Editing a minibinder against ribosomal protein eL31

The target is large ribosomal subunit protein eL31 from Pyrobaculum calidifontis.

Target sequence: MSEEKKVVLTREYVINLRRTREVSRTKRAKYAVGLIRRFVARHLKVEPKAVKLGQALNEALWARSIEKPPRRVHVVVEKLDDGTVRVELKQ

Starting binder sequence: QLGPKDLPADLLGQIMEMDEEFAKKYNEVTPTGTKTDDGITVTFYIPDPDFKGLTYTLFYDKKEETLTATIAFLDPEFDDIEEILIAKKQ

Modelled complex:
């Protein structure tokens, strides 16, 4: 029987990506993912590997669009009662 | 000089419920503030050993009747991240 996990903490963050606008898409995405994991792990006091980025957020960070990359990413971070942390794109 | 007494008490209370460290420390620092036709801004520097300090910028929007706290993390590793807390009239 699977158990429903409860959200024990919710936070909203804005990630500024202006520093990465002139670098390749791959380097930009790696920077953003790394920054998110390090920050969330320190702020919520969890192991970095417990931080799971949602599909929409991953797609936004790794986008292959020819449009200019976004200057900012808005995320909602939810800590669950099992110690895992979900990071989702706020639309 | 503008400070927490110039912000709507119910909205400031909501921010304090959302952020216990701010609630404990905001009266221990001297804020700076500005008043414009659009609202009131009050900024607090809060010591924090995990992030080398925090800056809370609270903006009361008179038209929307909201109080928005924007939190900057002074550790250079995290200067690209801001936390957003929003209080609204009920």

All structures and binding changes here are computed rather than measured, and reflect how a predictive model judges each variant's interface.

1. Evaluate D79P: better binder, worse binder, or equivalent? Prediction: Roughly equivalent. In the starting design, D79 sits in a binder loop and forms a salt bridge with target R19. Proline removes the charge and restricts the backbone. The variant cannot be placed on the target with confidence, so its contacts cannot tell us why the change is tolerated. The starting design remains the running best.

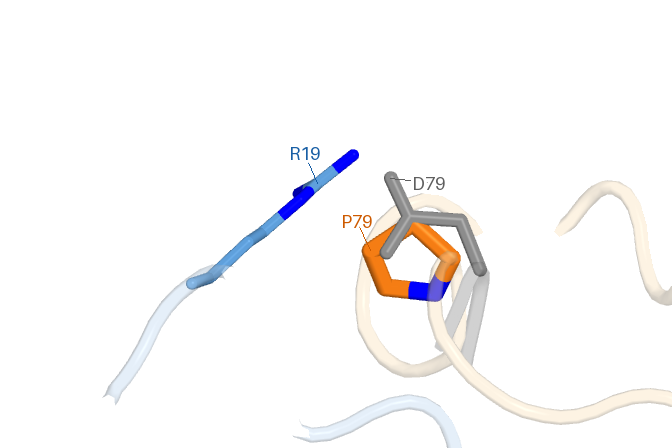
D79P beside target R19, with the old side chain in gray, the new one in orange and the target in blue. These views use one predicted model apiece and draw its polar contacts as dashes; only those that persist from model to model count as bonds in the text.

2. Does A23L weaken the interaction between binder and target? Prediction: No, the interaction is essentially unaffected. Position 23, in the binder's second helix, makes no lasting contact as either alanine or leucine. A salt bridge appears elsewhere, between binder E17 and target R11, but brings no clear benefit, and the edit is dropped.

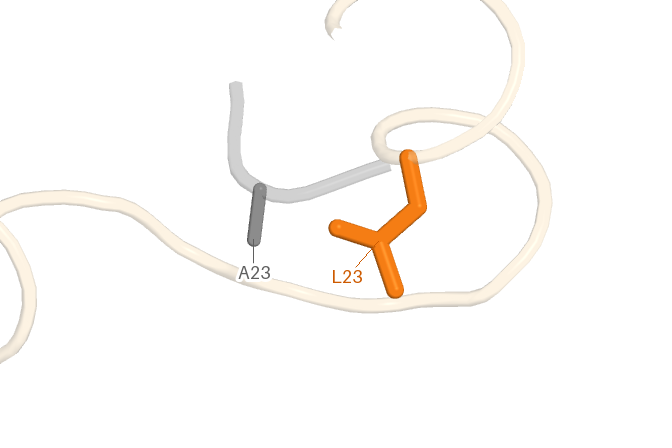
A23L, with the old binder laid onto the new pose and no target residue near enough to draw.

3. Should we worry that I81V might wreck binding? Prediction: No, it seems to leave binding alone. I81, on the binder's fifth strand, rests against a hydrophobic patch formed by target Y13, I15, L35 and F39. Valine keeps the branched shape with one carbon fewer, which may be enough, although the variant's placement is uncertain. We keep isoleucine.

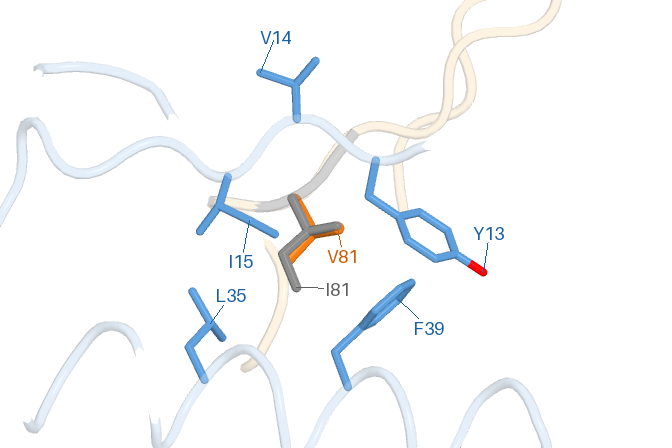
I81V among target Y13, V14, I15, L35 and F39.

4. What does M18L do to affinity for the target? Prediction: It lowers it. M18, in the binder's first helix, only grazes target R11, and with leucine the complex has no reliable arrangement. So faint a contact does little to explain the loss. The running best is unchanged.

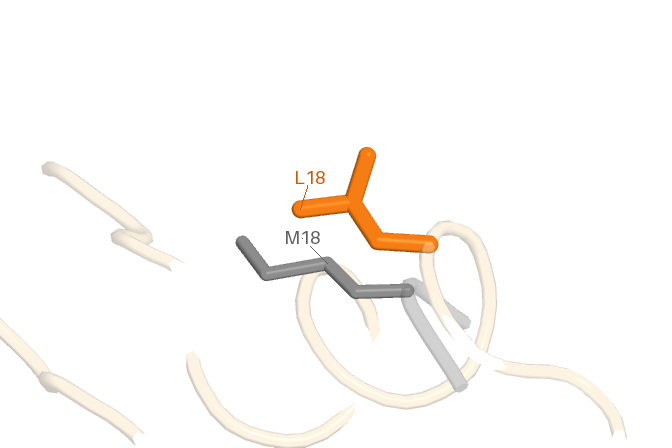
M18L, with no target residue close enough to be shown.

5. How would you describe the impact of D80Y on binding? Prediction: Negative, most likely. Binder loop residue D80 lies against target N16 and shares a backbone hydrogen bond with it, while also forming a salt bridge with target R19 and a hydrogen bond to target Y31. The tyrosine variant has no dependable pose. A bulky, neutral ring is plausibly a poor substitute for a small acid beside arginine, and D80 stays.

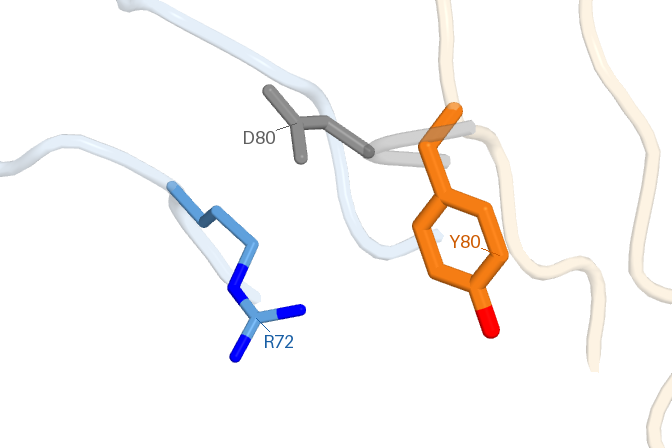
D80Y near target R72, with the old binder superimposed on the new pose.

6. Does I86T raise, lower or preserve binding to the target? Prediction: It raises it, by a large margin. Neither isoleucine nor threonine at this position on the binder's fifth strand holds a steady contact with the target. Nearby, binder I84 gains packing against target E12. The smaller, more polar residue may help the strand settle, but the contacts hardly account for so large a gain. I86T is carried forward in the new running best.

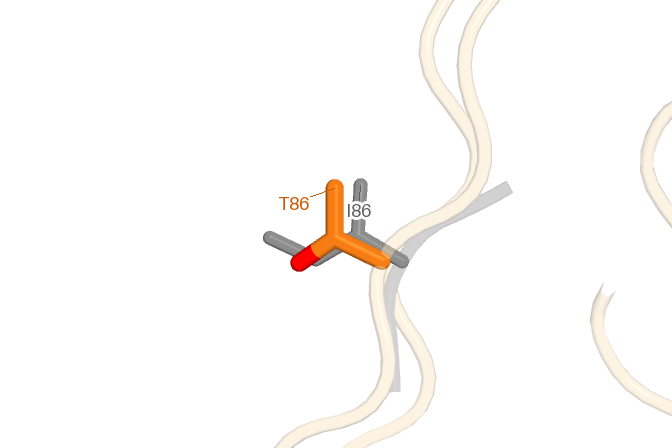
I86T, with no target residue within drawing distance.

7. Is the binder better, worse or equivalent with D50A? Prediction: Far worse. In the running best, loop residue D50 makes a backbone hydrogen bond to target R42 and a salt bridge with target K45. Alanine keeps the hydrogen bond but loses the bridge. Elsewhere, binder F73 loses its packing against target H43, which gains a hydrogen bond from binder E83. The missing charge pair is the likeliest cause, and we retain D50.

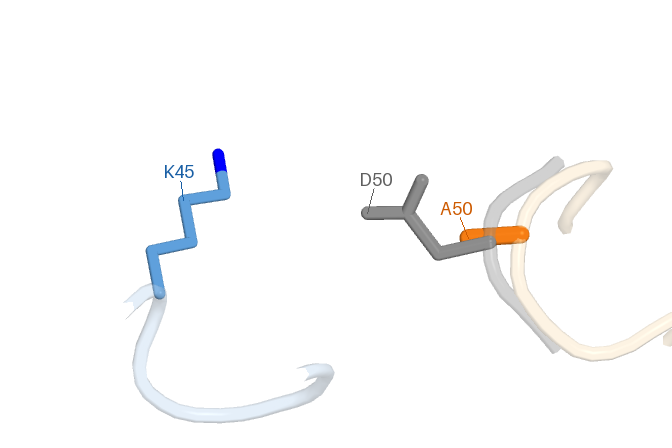
D50A next to target K45.

8. Does M18E weaken the interaction? Prediction: Yes, it weakens it. Binder M18 now makes a backbone hydrogen bond to target R11. You might expect glutamate to pair with that arginine, but it merely brushes target T10, and the hydrogen bond disappears, which may explain the loss. An opposite charge nearby does not guarantee a salt bridge. The edit is rejected.

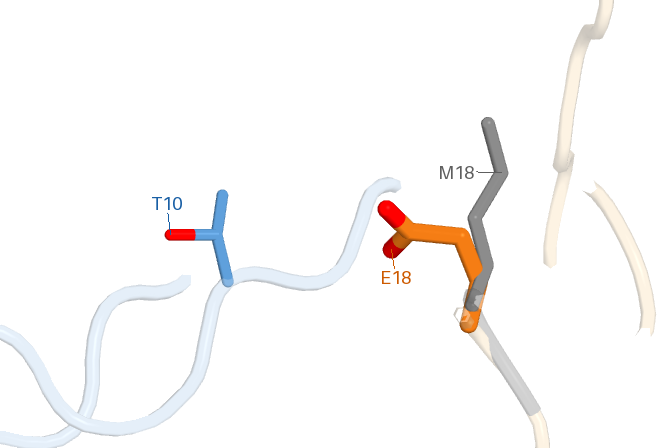
M18E alongside target T10.

9. Is there reason to fear that I81F/E83L will spoil binding? Prediction: No, binding seems much the same. On the binder's fifth strand, phenylalanine at 81 keeps target L35 and F39 as partners, gives up Y13 and reaches I15 and I36. Leucine at 83 still lies against target Y13 and trades a salt bridge with R11 for simple packing. Binder D80 also loses its hydrogen bond to target Y31. Added hydrophobic contact may offset the polar losses, but we cannot separate the edits, and neither is kept.

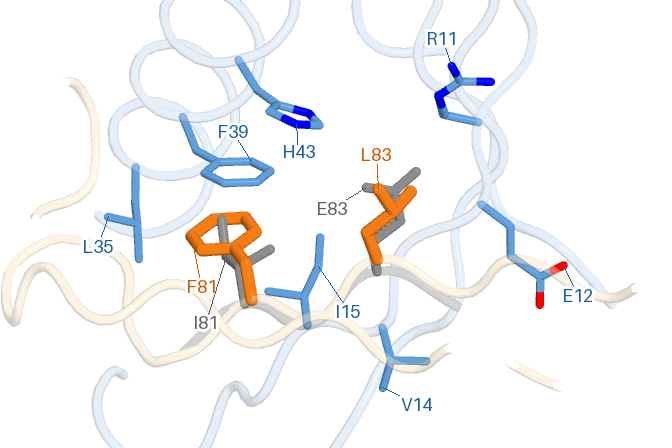
I81F/E83L with target R11, E12, V14, I15, L35, F39 and H43.

10. Can you tell what F59Y does to affinity? Prediction: It leaves it about unchanged. The edit adds a hydroxyl to an aromatic ring on the binder's third strand. Neither ring engages the target consistently, which fits the lack of effect. The running best keeps F59.

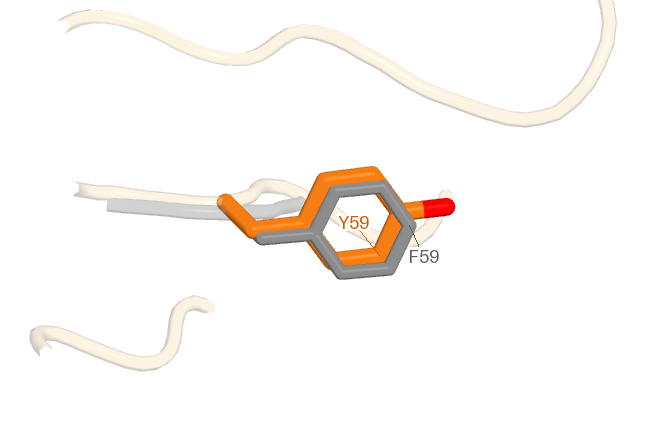
F59Y, with no target residue lying near enough to appear.

11. How would you characterize the effect of I81L on binding? Prediction: Strongly negative, most likely. Binder I81 nestles against target Y13, L35 and F39 in the running best, whereas the leucine variant finds no convincing position on the target. Both side chains are hydrophobic and equal in size, but leucine branches farther from the backbone. Shape may therefore matter, though branching cannot be the whole story, since phenylalanine is tolerated alongside E83L. The edit is discarded.

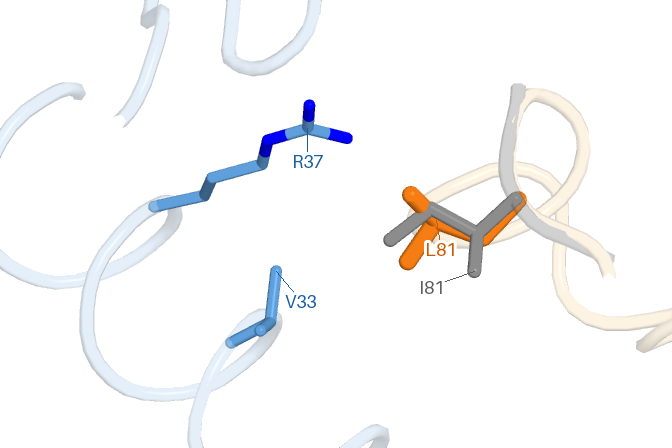
I81L with target V33 and R37, the old binder overlaid on the new pose.

12. Will M18L/A23K raise, lower or preserve binding? Prediction: It preserves it. In the binder's helices, L18 exchanges the backbone hydrogen bond to target R11 for a glancing touch, and K23, like the alanine it replaces, has no stable partner on the target. Binder I84 also stops packing against target E12. These losses appear to cost little. Both the background and the accompanying edit differ from trial 4, so we cannot say that lysine rescues leucine. Neither edit is adopted.

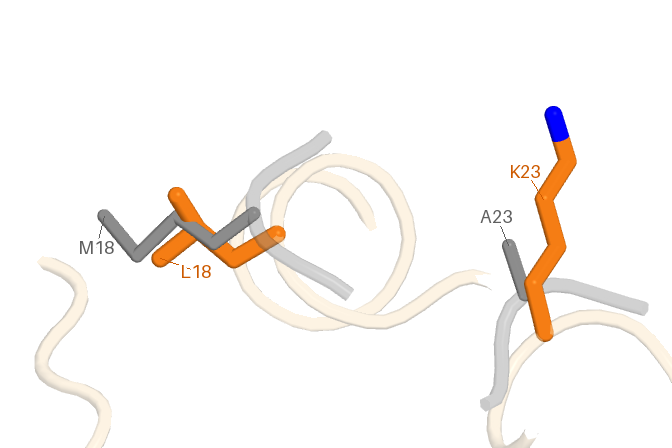
M18L/A23K, with no target residue close enough to include.

13. Evaluate V42E: is it better, worse or equivalent? Prediction: Equivalent. Binder position 42, on the second strand, has no persistent target contact before or after the edit. The hydrogen bond from binder D80 to target Y31 disappears again without an evident penalty, suggesting that it is dispensable. We stay with V42.

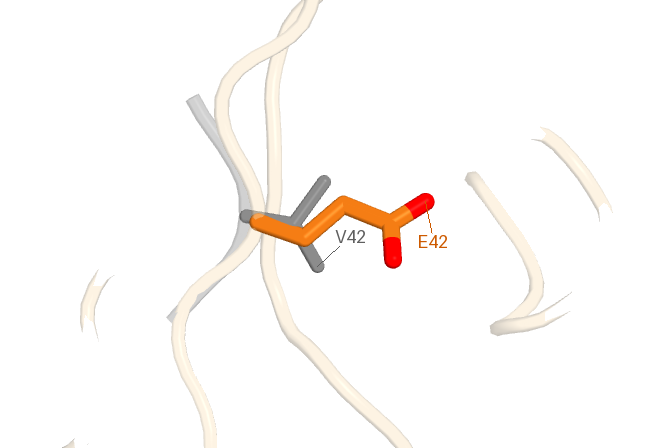
V42E, without any target residue in drawing range.

14. Does L54A/E82T weaken the binder's hold on the target? Prediction: No, the interaction tightens slightly. Position 54, on the binder's third strand, makes no regular target contact with either side chain. On the fifth strand, T82 keeps the backbone pairing that E82 has with target V14. Meanwhile, target H43 gains a hydrogen bond from binder E83 and loses its packing with binder F73. That same exchange accompanies the loss in trial 7, so it is a weak explanation. Neither edit can be credited alone, and both join I86T in the running best.

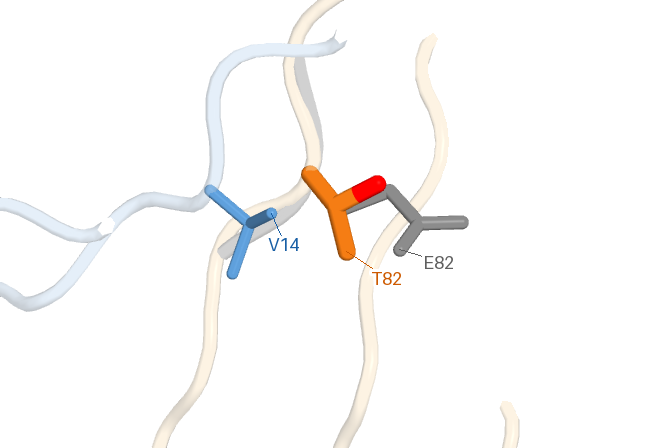
E82T beside target V14.

15. Should we be concerned that I81T might ruin binding? Prediction: No, it should enhance it. Binder I81 contacts target Y13, I15, L35 and F39. Threonine keeps only I15 and F39, but adds a hydrogen bond to the backbone of target N16. The adjoining binder loop changes partners: D79 gains a backbone hydrogen bond to N16, D80 loses its own, and both lose their salt bridges with target R19. Binder F73 returns to target H43. Threonine probably suits this spot because it offers a methyl group to the hydrophobic patch and a hydroxyl to the backbone beside it. I81T enters the running best.

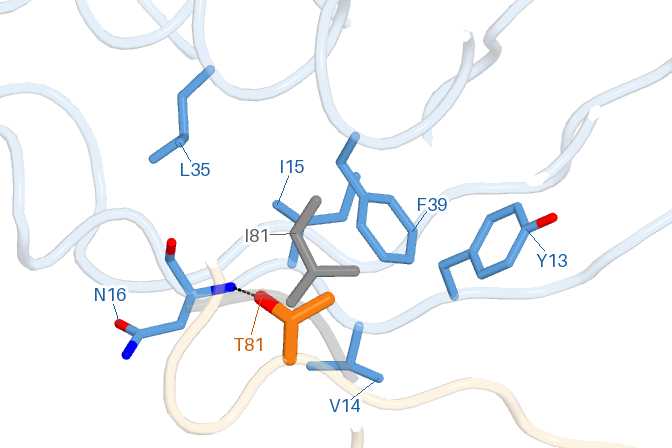
I81T among target Y13, V14, I15, N16, L35 and F39.

16. What happens to affinity with M18A? Prediction: It stays about the same. Alanine in the binder's first helix makes the same backbone hydrogen bond to target R11 as methionine, suggesting that the long side chain adds little in this design. The edit is not carried forward.

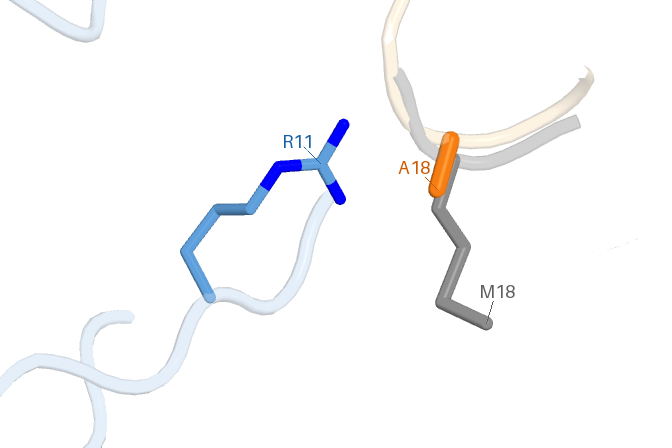
M18A next to target R11.

17. How would you judge the impact of E77D on binding? Prediction: Negative, most likely. Binder loop residue E77 forms salt bridges with target R38 and R42 and a backbone hydrogen bond to target R19. Aspartate has only marginal contact with target R19, L35 and R42. The charge is the same but the side chain is one carbon shorter, so reach appears to matter. E77 remains.

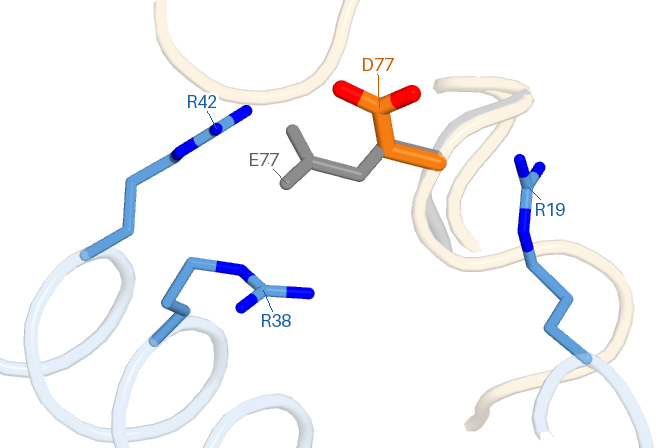
E77D with target R19, R38 and R42.

18. On the present running best, does M18L raise, lower or preserve binding? Prediction: It preserves it. This time leucine retains the backbone hydrogen bond to target R11, and binder D79 picks up a further hydrogen bond to target N16 without a clear benefit. Compare trial 4: the same edit can fare differently once the rest of the binder has changed. We keep methionine.

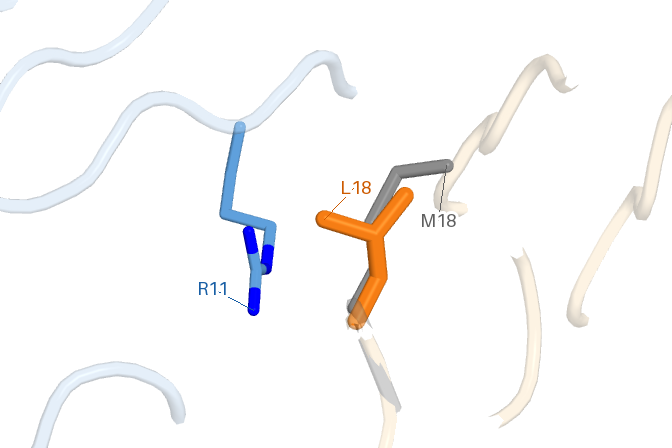
M18L beside target R11.

19. Does I84D give a better binder, a worse binder or an equivalent one? Prediction: A far worse binder. I84, on the binder's fifth strand, pairs its backbone with target E12 and also leans against that residue. With aspartate, no trustworthy pose emerges. Aspartate favors strands less than isoleucine does and would put a negative charge beside a glutamate, and either effect could disrupt the pairing. The edit is set aside.

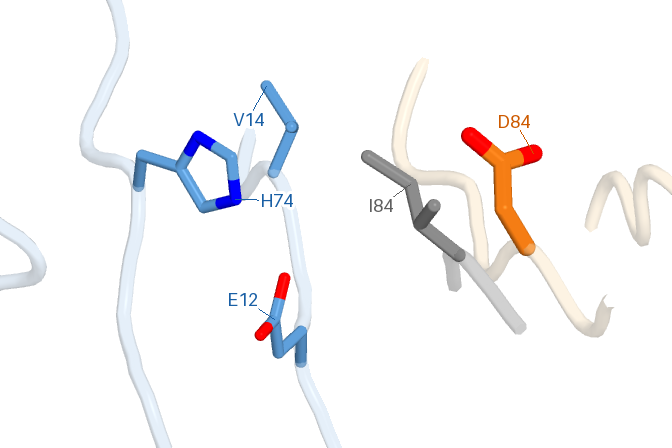
I84D with target E12, V14 and H74.

The best design overall comes from trial 15. It carries L54A/I81T/E82T/I86T and is predicted to bind far better than the starting design, with a confidently modelled interface.

Final binder sequence: QLGPKDLPADLLGQIMEMDEEFAKKYNEVTPTGTKTDDGITVTFYIPDPDFKGATYTLFYDKKEETLTATIAFLDPEFDDTTEILTAKKQ

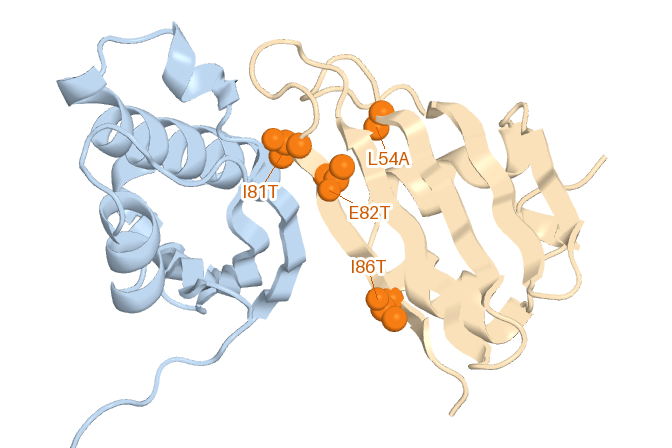
The whole final complex, with the target in pale blue, the binder in pale orange and the side chains that differ from the start as orange spheres.

So what does this target want from a binder? The predictions favor a strand that pairs with the target's own, joining binder T82 and I84 to the backbone of target V14 and E12. Position 82 keeps this pairing as glutamate or threonine, while 84 fares much better with hydrophobic isoleucine than with aspartate. Between them, binder E83 engages target R11, Y13 and H43. Threonine is favored at binder position 81, where it both packs and forms a hydrogen bond, and at 86, where its large benefit seems indirect.

The predictions also favor aromatic rings and acids facing the target's helical surface. Binder F51, F73 and F78 gather around target F39, although no trial tests them. Binder D50 pairs with target K45, D75 with R42, E77 with R38 and R42, and D80 with R18 and R72. Binder position 18 bonds to target R11 through the backbone, and accepts methionine, alanine or leucine in the final background.

On the binder, the predictions argue against replacing the acid with alanine at 50 or tyrosine at 80, shortening it at 77, placing leucine at 81, or introducing glutamate at 18 or aspartate at 84. Negative charge appears to help where it can reach a basic partner on the target.